The surface that this binder covers is a mostly greasy, helical face of a TetR family transcriptional regulator from Bacillales, a member of a large family of bacterial DNA-binding proteins. The floor of the site is built from the target's Phe27, Phe31, Phe34, Leu68, Val69, Trp71 and Leu72, with Tyr64 among them. Acidic residues (Glu38, Asp41, Glu42, Asp81, Glu92) lie around it, along with a few lysines (Lys30, Lys47, Lys73).

Everything said here about binding came out of a structure prediction model; none of it was tested in a laboratory.

Target sequence: MYIVRDNFPVQSFASSMSSASKGAPSFHNKFIAFLIEEFKDEMDKVKNKGLSEDVIVKFAANAYVGVLVSWLKEGMPSSPDIMAKELGILLERIV

The binder was a 64-residue minibinder that laid two helices on this face. In helix 1, Val10, Val13, Ile14 and Leu18 met the nonpolar floor, Tyr12 hydrogen-bonded to the target's Asp81, and Arg24, Arg28 and Arg29 reached the target's backbone near residues 41 to 43 and 95. In helix 2, Leu43, Phe50, Phe54 and Leu58 added more nonpolar contact. This design was the first template.

Starting design: PSRSEARAAVVYVIITGLAWLRERAGRRRGESSREVEEALIELVEEAEEFAEEFVEELEEEEEE

The two are predicted to dock like this:
């Protein structure tokens, strides 16, 4: 009798990547669109050579808002100063 | 935290985290201090709108 294992080869279990998000409604899409345009204008193109500008700015804008939303939903577990510094550093590294 | 405090905290985080990036772009372009300041004012306005809408949405979810 063969019992199912959790170490199956990846090619045998191409399970769907669940992207089901329980986040807030799409009202923050306006802010994401604003950030995408800001990042396009402010992007360091030398640092990100080899990646499409469109992918980078979309990645940065969505990740920024996602982290911010999570922080708020958790009740701001870190201070605003710490959150601002950490998000700023991440943006500087990506954009 | 109160609604007003959460809104202010979100605006603060957004402005503080993004102002550096906008100032960096201004230095690269040779923009005047006035031009950079006007861009930061726009950032504040957008951040305030986002913060107010999101805080309102969170309060509605908690009441359900």
């Amino acid at each position: 009798m063969y019992i199912v294992r959790d170490n199956f080869p990846v090619q045998s279990f191409a399970s769907s990547m669940s992207s089901a998000s329980k986040g807030a409604p799409s009202f923050h899409n306006k802010f994401i669109a604003f950030l995408i345009e800001e990042f396009k204008d402010e992007m360091d193109k030398v640092k990100n050579k080899g990646l499409s500008e469109d992918v980078i700015v979309k990645f940065a804008a969505n990740a920024y808002v996602g982290v911010l939303v999570s922080w708020l939903k958790e009740g701001m577990p870190s201070s605003p100063d710490i959150m601002a510094k950490e998000l700023g550093i991440l943006l500087e590294r990506i954009v | 935290p109160s609604r007003s405090e959460a809104r202010a905290a979100v605006v603060y985080v957004i402005i503080t985290g993004l102002a550096w990036l906008r100032e960096r772009a201004g230095r690269r372009r040779g923009e005047s201090s006035r031009e950079v300041e006007e861009a930061l004012i726009e950032l504040v306005e957008e951040a305030e709108e986002f913060a107010e809408e999101f805080v309102e949405e969170l309060e509605e979810e908690e009441e359900e």

### I14E

With I14E made, recognition of the target was predicted to deteriorate. Ile14 sat in the middle of helix 1, against the target's Phe31, Tyr64 and Leu68. The model did not place Glu14 reliably enough for its contacts to be read. The likely reason is charge: a carboxylate has little to gain among mostly nonpolar neighbours, where isoleucine fitted well. The template kept Ile14.

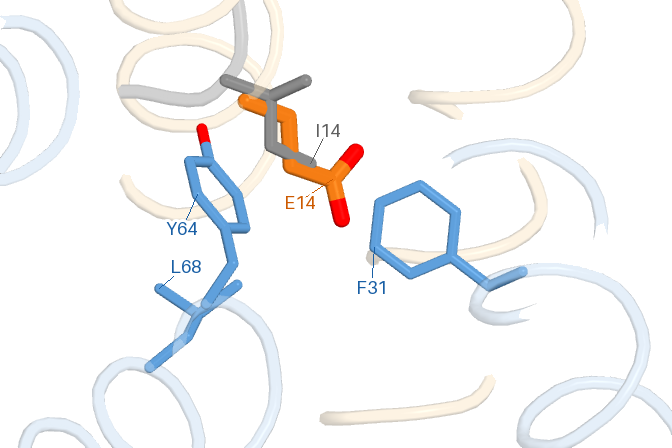
Close-up of I14E, with the old side chain in gray, the new one in orange and the target's Phe31, Tyr64 and Leu68 in blue. Dashes in these pictures mark polar contacts in a single prediction; the text goes by what most predictions agree on, which may be fewer bonds.

### G17T

Put simply, G17T was predicted to make this binder stick to the target more tightly. Gly17, on helix 1, had only grazed the target's Ala84, Gly88 and Leu91. Thr17 packed against Ala84 and Leu87 and formed a hydrogen bond with Tyr64. Threonine probably suited the spot because it brought both a methyl group and a hydroxyl where glycine had no side chain. Some contacts of Ile14 and Leu21 were lost, while Arg29 gained a salt bridge with Asp41. G17T was carried forward into the template.

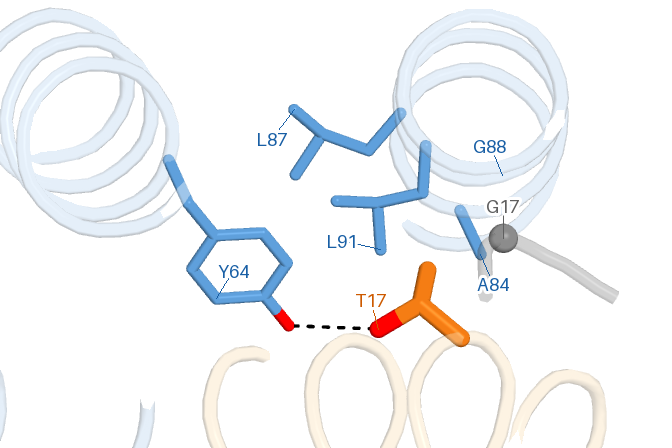
Close-up of G17T beside the target's Tyr64, Ala84, Leu87, Gly88 and Leu91.

### E53Y

Once E53Y was in the sequence, affinity was predicted to be unchanged. Glu53, on helix 2, lay against the target's Phe27, and Tyr53 lay against the same residue. An aromatic ring might have been expected to favour a phenylalanine, but the modelled contact was no broader than before. Elsewhere, Trp20 lost its contact with Glu92 and Phe50 gained one with Lys30. The template kept Glu53.

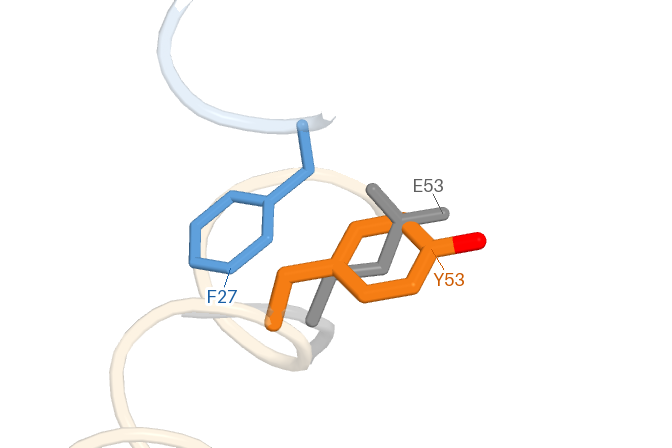
Close-up of E53Y next to the target's Phe27.

### V13I

Predicted binding to the target after V13I: unchanged, tentatively. Val13, on helix 1, was already well buried against the target's Leu68, Trp71, Pro80, Met83 and Ala84. Ile13 touched the same five residues. The two side chains are both nonpolar and differ by a single methylene, which probably explains the small effect. The template kept Val13.

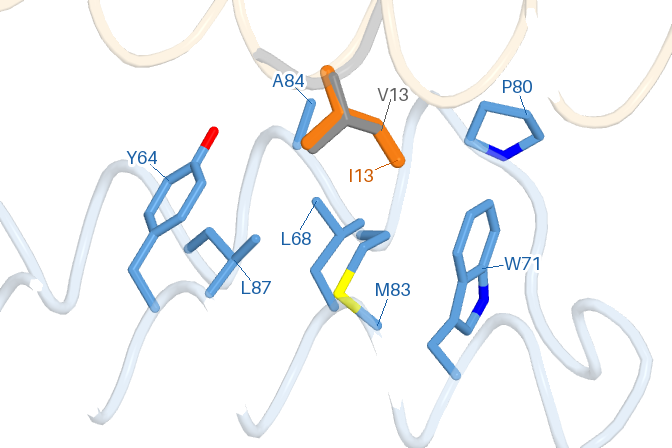
Close-up of V13I among target residues including Leu68, Trp71, Pro80, Met83 and Ala84.

### A9G

Let's talk about A9G. It wasn't expected to change binding to the target. Ala9, near the start of helix 1, rested on the target's Trp71, Met76 and Pro80, and Gly9 made only glancing contact with them. Arg29 also lost its salt bridge with Asp41, while Tyr12 picked up contact with Ala84. Alanine's methyl group is small, so its contribution here was probably modest. The template kept Ala9.

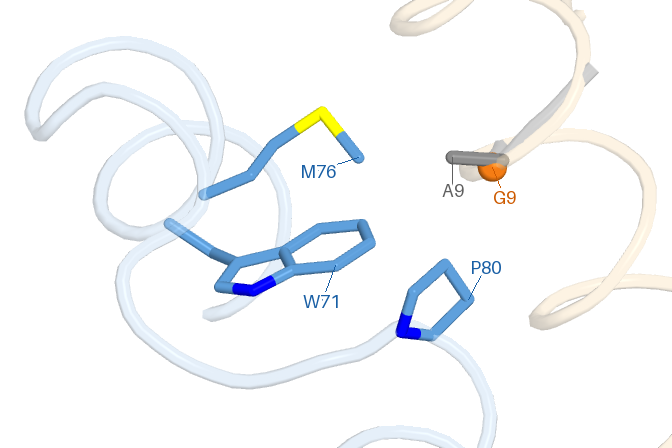
Close-up of A9G near the target's Trp71, Met76 and Pro80.

### R29K

Introducing R29K was predicted to leave binding to the target intact. Arg29, at the end of helix 1, used its side chain to hydrogen-bond to the backbone of the target's Asp41 and also formed a salt bridge with that residue. Lys29 kept the hydrogen bond but not the salt bridge. Since both side chains are positively charged, lysine probably remained acceptable beside an aspartate. The template kept Arg29.

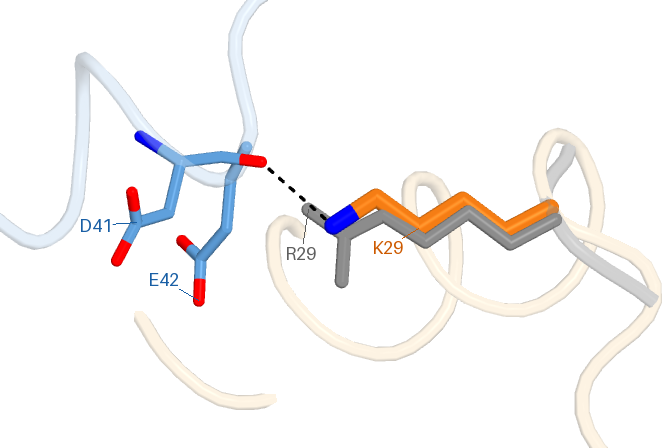
Close-up of R29K by the target's Asp41 and Glu42.

### E49D

With E49D made, recognition of the target was predicted to continue unaltered. Glu49 sat on helix 2 without any lasting contact with the target, and Asp49 had none either. The edit kept the negative charge and shortened the side chain, so there was little at the interface for it to disturb. The template kept Glu49.

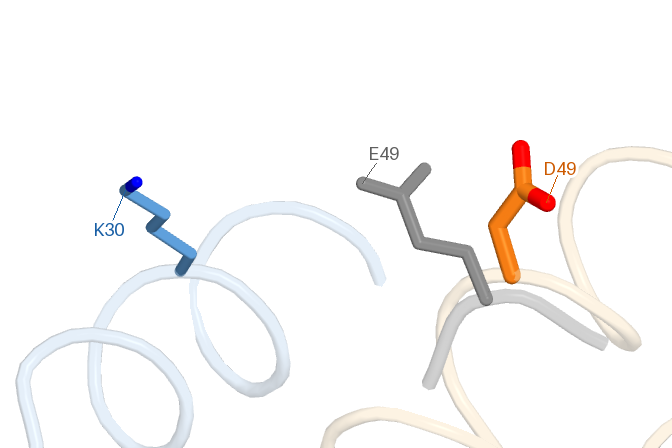
Close-up of E49D, with the target's Lys30 drawn.

### A6R + F54M

Put simply, A6R + F54M was predicted to make this binder stick to the target more tightly. At the start of helix 1, Ala6 had only brushed the target's Leu72 and Met76, whereas Arg6 lay firmly against Leu72. On helix 2, Phe54 had packed among Phe27, His28, Leu68, Val69 and Leu72. Met54 stayed in that nonpolar pocket, giving up His28 and gaining Phe31. Arginine's longer side chain may have helped, as may methionine's flexibility, but the edits came together and the gain can't be assigned to either. Both were carried forward.

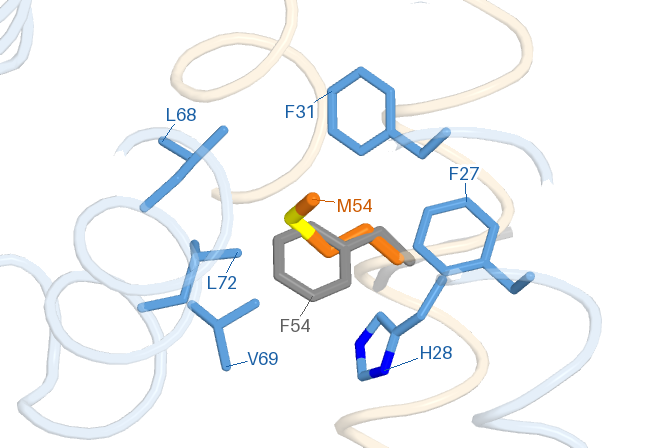
Close-up of F54M among the target's Phe27, His28, Phe31, Leu68, Val69 and Leu72.

### R24Q + L58K

Once R24Q + L58K was in the sequence, affinity was predicted to be lower. The side chain of Arg24, late in helix 1, had hydrogen-bonded to the target's backbone at Glu42 and Val95, despite the like charge of Lys47 nearby. Gln24 held no lasting contact. On helix 2, Leu58 had packed on Leu72 and Lys73. Lys58 still touched Leu72 and hydrogen-bonded to the backbone of Lys73. Losing Arg24's hydrogen bonds is a plausible cause, as is placing a positive charge beside Lys73, and this variant couldn't separate them. The template kept Arg24 and Leu58.

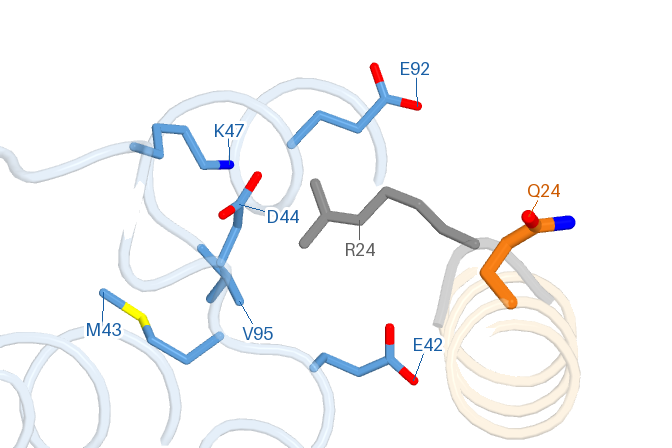
Close-up of R24Q near the target's Glu42, Met43, Asp44, Lys47, Glu92 and Val95.

### M54F + L58R

Predicted binding to the target after M54F + L58R: reduced, tentatively. Both edits were on helix 2. Phe54 kept the target's Phe27, Val69 and Leu72 but lost Phe31 and Leu68, which Met54 had reached. Arg58 only skimmed Leu72 and Lys73, where Leu58 had packed firmly. A positive charge next to Lys73 is again a reasonable suspect, though the change at position 54 could have contributed. The template kept Met54 and Leu58.

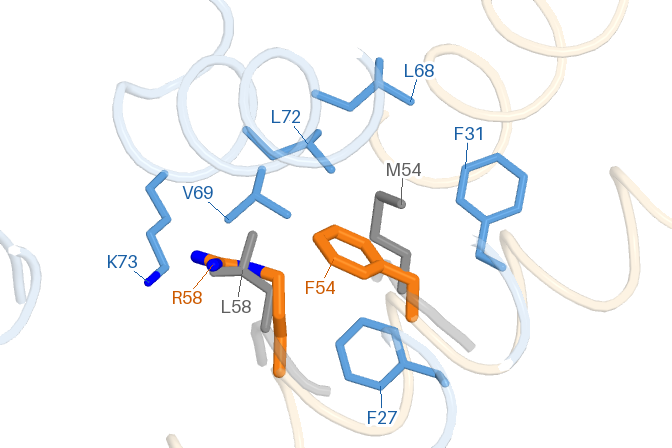
Close-up of M54F + L58R with the target's Phe27, Phe31, Leu68, Val69, Leu72 and Lys73.

### W20R + E64Q

Let's talk about W20R + E64Q. It was expected to help binding to the target. Trp20, on helix 1, had lain against the target's Glu92, and Arg20 rested on the same residue. Opposite charges may make arginine the better neighbour for a glutamate. Position 64, in the tail, had no lasting contact before or after, so the contacts show no role for E64Q, but the two edits weren't tried apart. Thr17 also gained contact with Gly88. Both edits were carried forward.

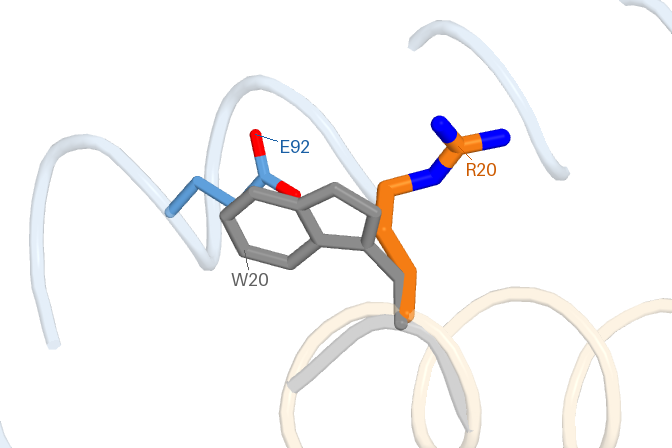
Close-up of W20R beside the target's Glu92.

### L18I + E46K

Introducing L18I + E46K was predicted to leave binding to the target intact. Leu18, on helix 1, had packed on the target's Phe34, Leu35 and Phe39, while Ile18 packed on Glu38 instead. On helix 2, Glu46 and Lys46 both lay against Phe34. Isoleucine is as greasy as leucine, which may be why the shift in contacts cost little, though an offsetting effect from E46K can't be excluded. The template kept Leu18 and Glu46.

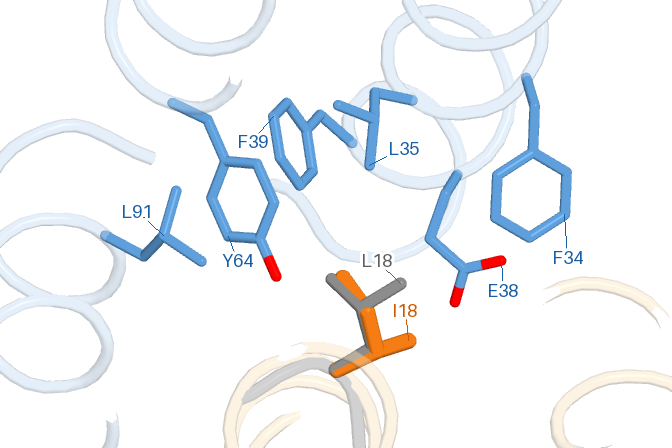
Close-up of L18I with target residues including Phe34, Leu35, Glu38 and Phe39.

### L18P

With L18P made, recognition of the target was predicted to deteriorate. In place of Leu18's packing on the target's Phe34, Leu35 and Phe39, Pro18 made only faint contact with Glu42 and Tyr64. Arg22 gained a salt bridge with Glu42, which evidently didn't make up the difference. Proline generally fits poorly within a helix, so a disturbed helix 1 is a likely cause. The template kept Leu18.

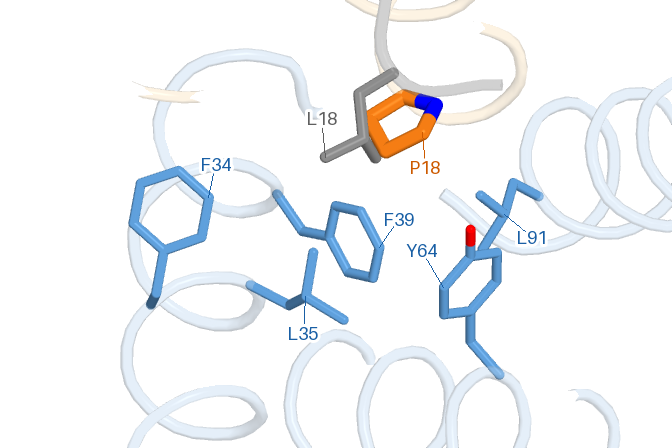
Close-up of L18P near the target's Phe34, Leu35, Phe39, Tyr64 and Leu91.

### E61L

Put simply, E61L was predicted to make this binder stick to the target just as before. Glu61, near the end of helix 2, had formed a salt bridge with the target's Lys73. Leu61 had no lasting contact at all. That salt bridge was probably worth little in the model, as its loss went unpunished. The template kept Glu61.

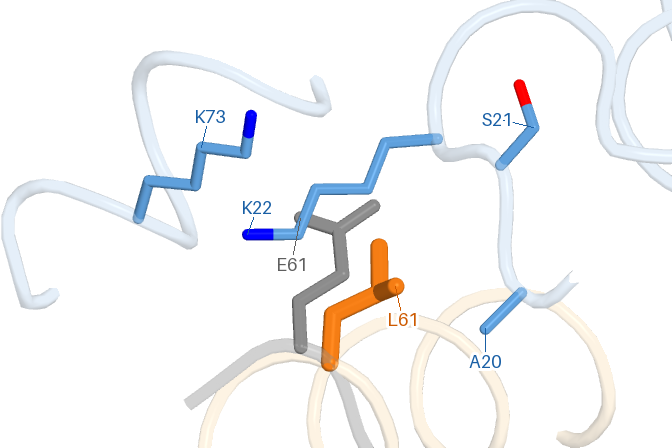
Close-up of E61L, with the target's Ala20, Ser21, Lys22 and Lys73.

### R20P + M54F

Once R20P + M54F was in the sequence, affinity was predicted to be unchanged. Arg20 had rested on the target's Glu92, and Pro20 lost that contact. Phe54 stayed well packed, touching His28, Phe31, Val65, Leu68, Val69 and Leu72. Arg22 gained a salt bridge with Glu42, which may have offset some of the loss. The contacts don't explain why proline was tolerated here, two positions along from where L18P had fared badly. The template kept Arg20 and Met54.

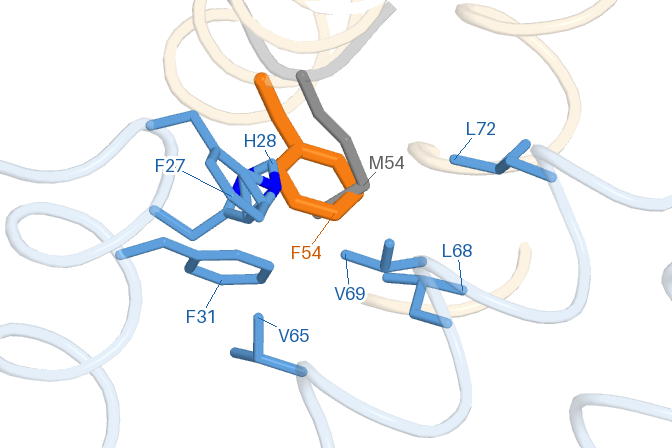
Close-up of M54F among the target's Phe27, His28, Phe31, Val65, Leu68, Val69 and Leu72.

### V13I + L18I

Predicted binding to the target after V13I + L18I: unchanged, tentatively. Ile13 kept all of Val13's contacts with the target's Leu68, Trp71, Pro80, Met83 and Ala84. Ile18 again exchanged Phe34, Leu35 and Phe39 for Glu38. Both edits swapped one nonpolar side chain for another, which probably accounts for the result. The template kept Val13 and Leu18.

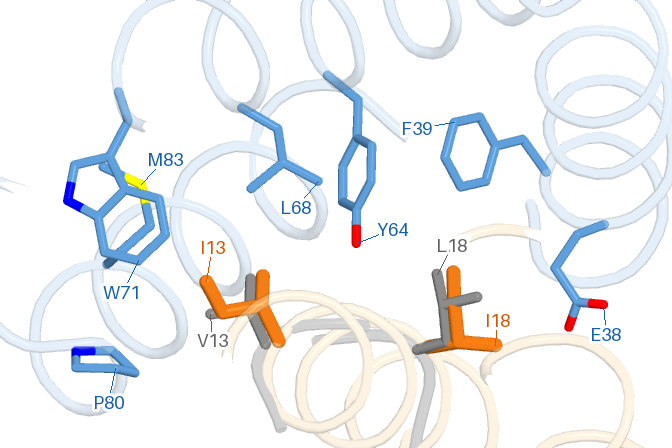
Close-up of V13I + L18I with the target's Glu38, Phe39, Tyr64, Leu68, Trp71, Pro80 and Met83.

### E53T

Let's talk about E53T. It wasn't expected to change binding to the target. Thr53 lay against the target's Phe27, just as Glu53 had, and Arg22 gained a salt bridge with Glu42. With tyrosine also tolerated earlier, position 53 seemed to accept quite different side chains. The template kept Glu53.

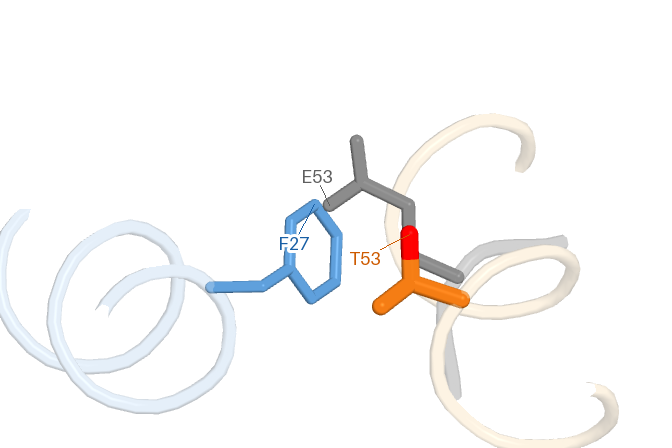
Close-up of E53T next to the target's Phe27.

### The best design

The overall best was the template carrying G17T, A6R + F54M and W20R + E64Q. It was predicted to bind far better than the starting design.

Best design: PSRSERRAAVVYVIITTLARLRERAGRRRGESSREVEEALIELVEEAEEFAEEMVEELEEEEEQ

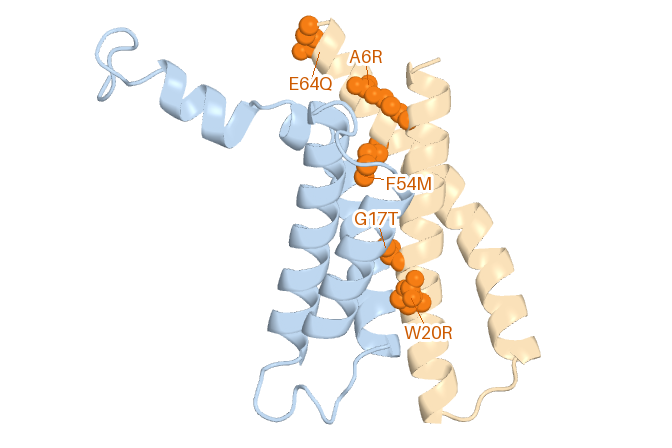
The whole complex, with the target in pale blue, the binder in pale orange and the side chains that differ from the start as orange spheres.

### What this target wants from a binder

The predictions favored a nonpolar core on helix 1. Position 14 called for a greasy side chain and not a charged one. Position 13 accepted valine or isoleucine. Position 18 suited leucine, appeared to tolerate isoleucine, and was a poor place for proline. Position 17 rewarded threonine, which filled space and hydrogen-bonded to the target's Tyr64.

On helix 2, position 54 wanted a large nonpolar side chain. Methionine arrived with a gain, but phenylalanine also did well in one pairing, so the choice between them stayed open. Leucine looked best at position 58. Both variants with a positive charge there, close to the target's Lys73, were predicted to be worse, although each carried a second edit.

Around the rim, Arg24 looked worth keeping for its hydrogen bonds to the target's backbone, though its loss was never tested alone. Arginine at position 20 came with a gain beside Glu92, yet proline was tolerated there in a pair, so arginine may not be essential. Positions 9, 29, 49, 53 and 61 were forgiving of the edits tried, which makes them reasonable places to adjust other properties.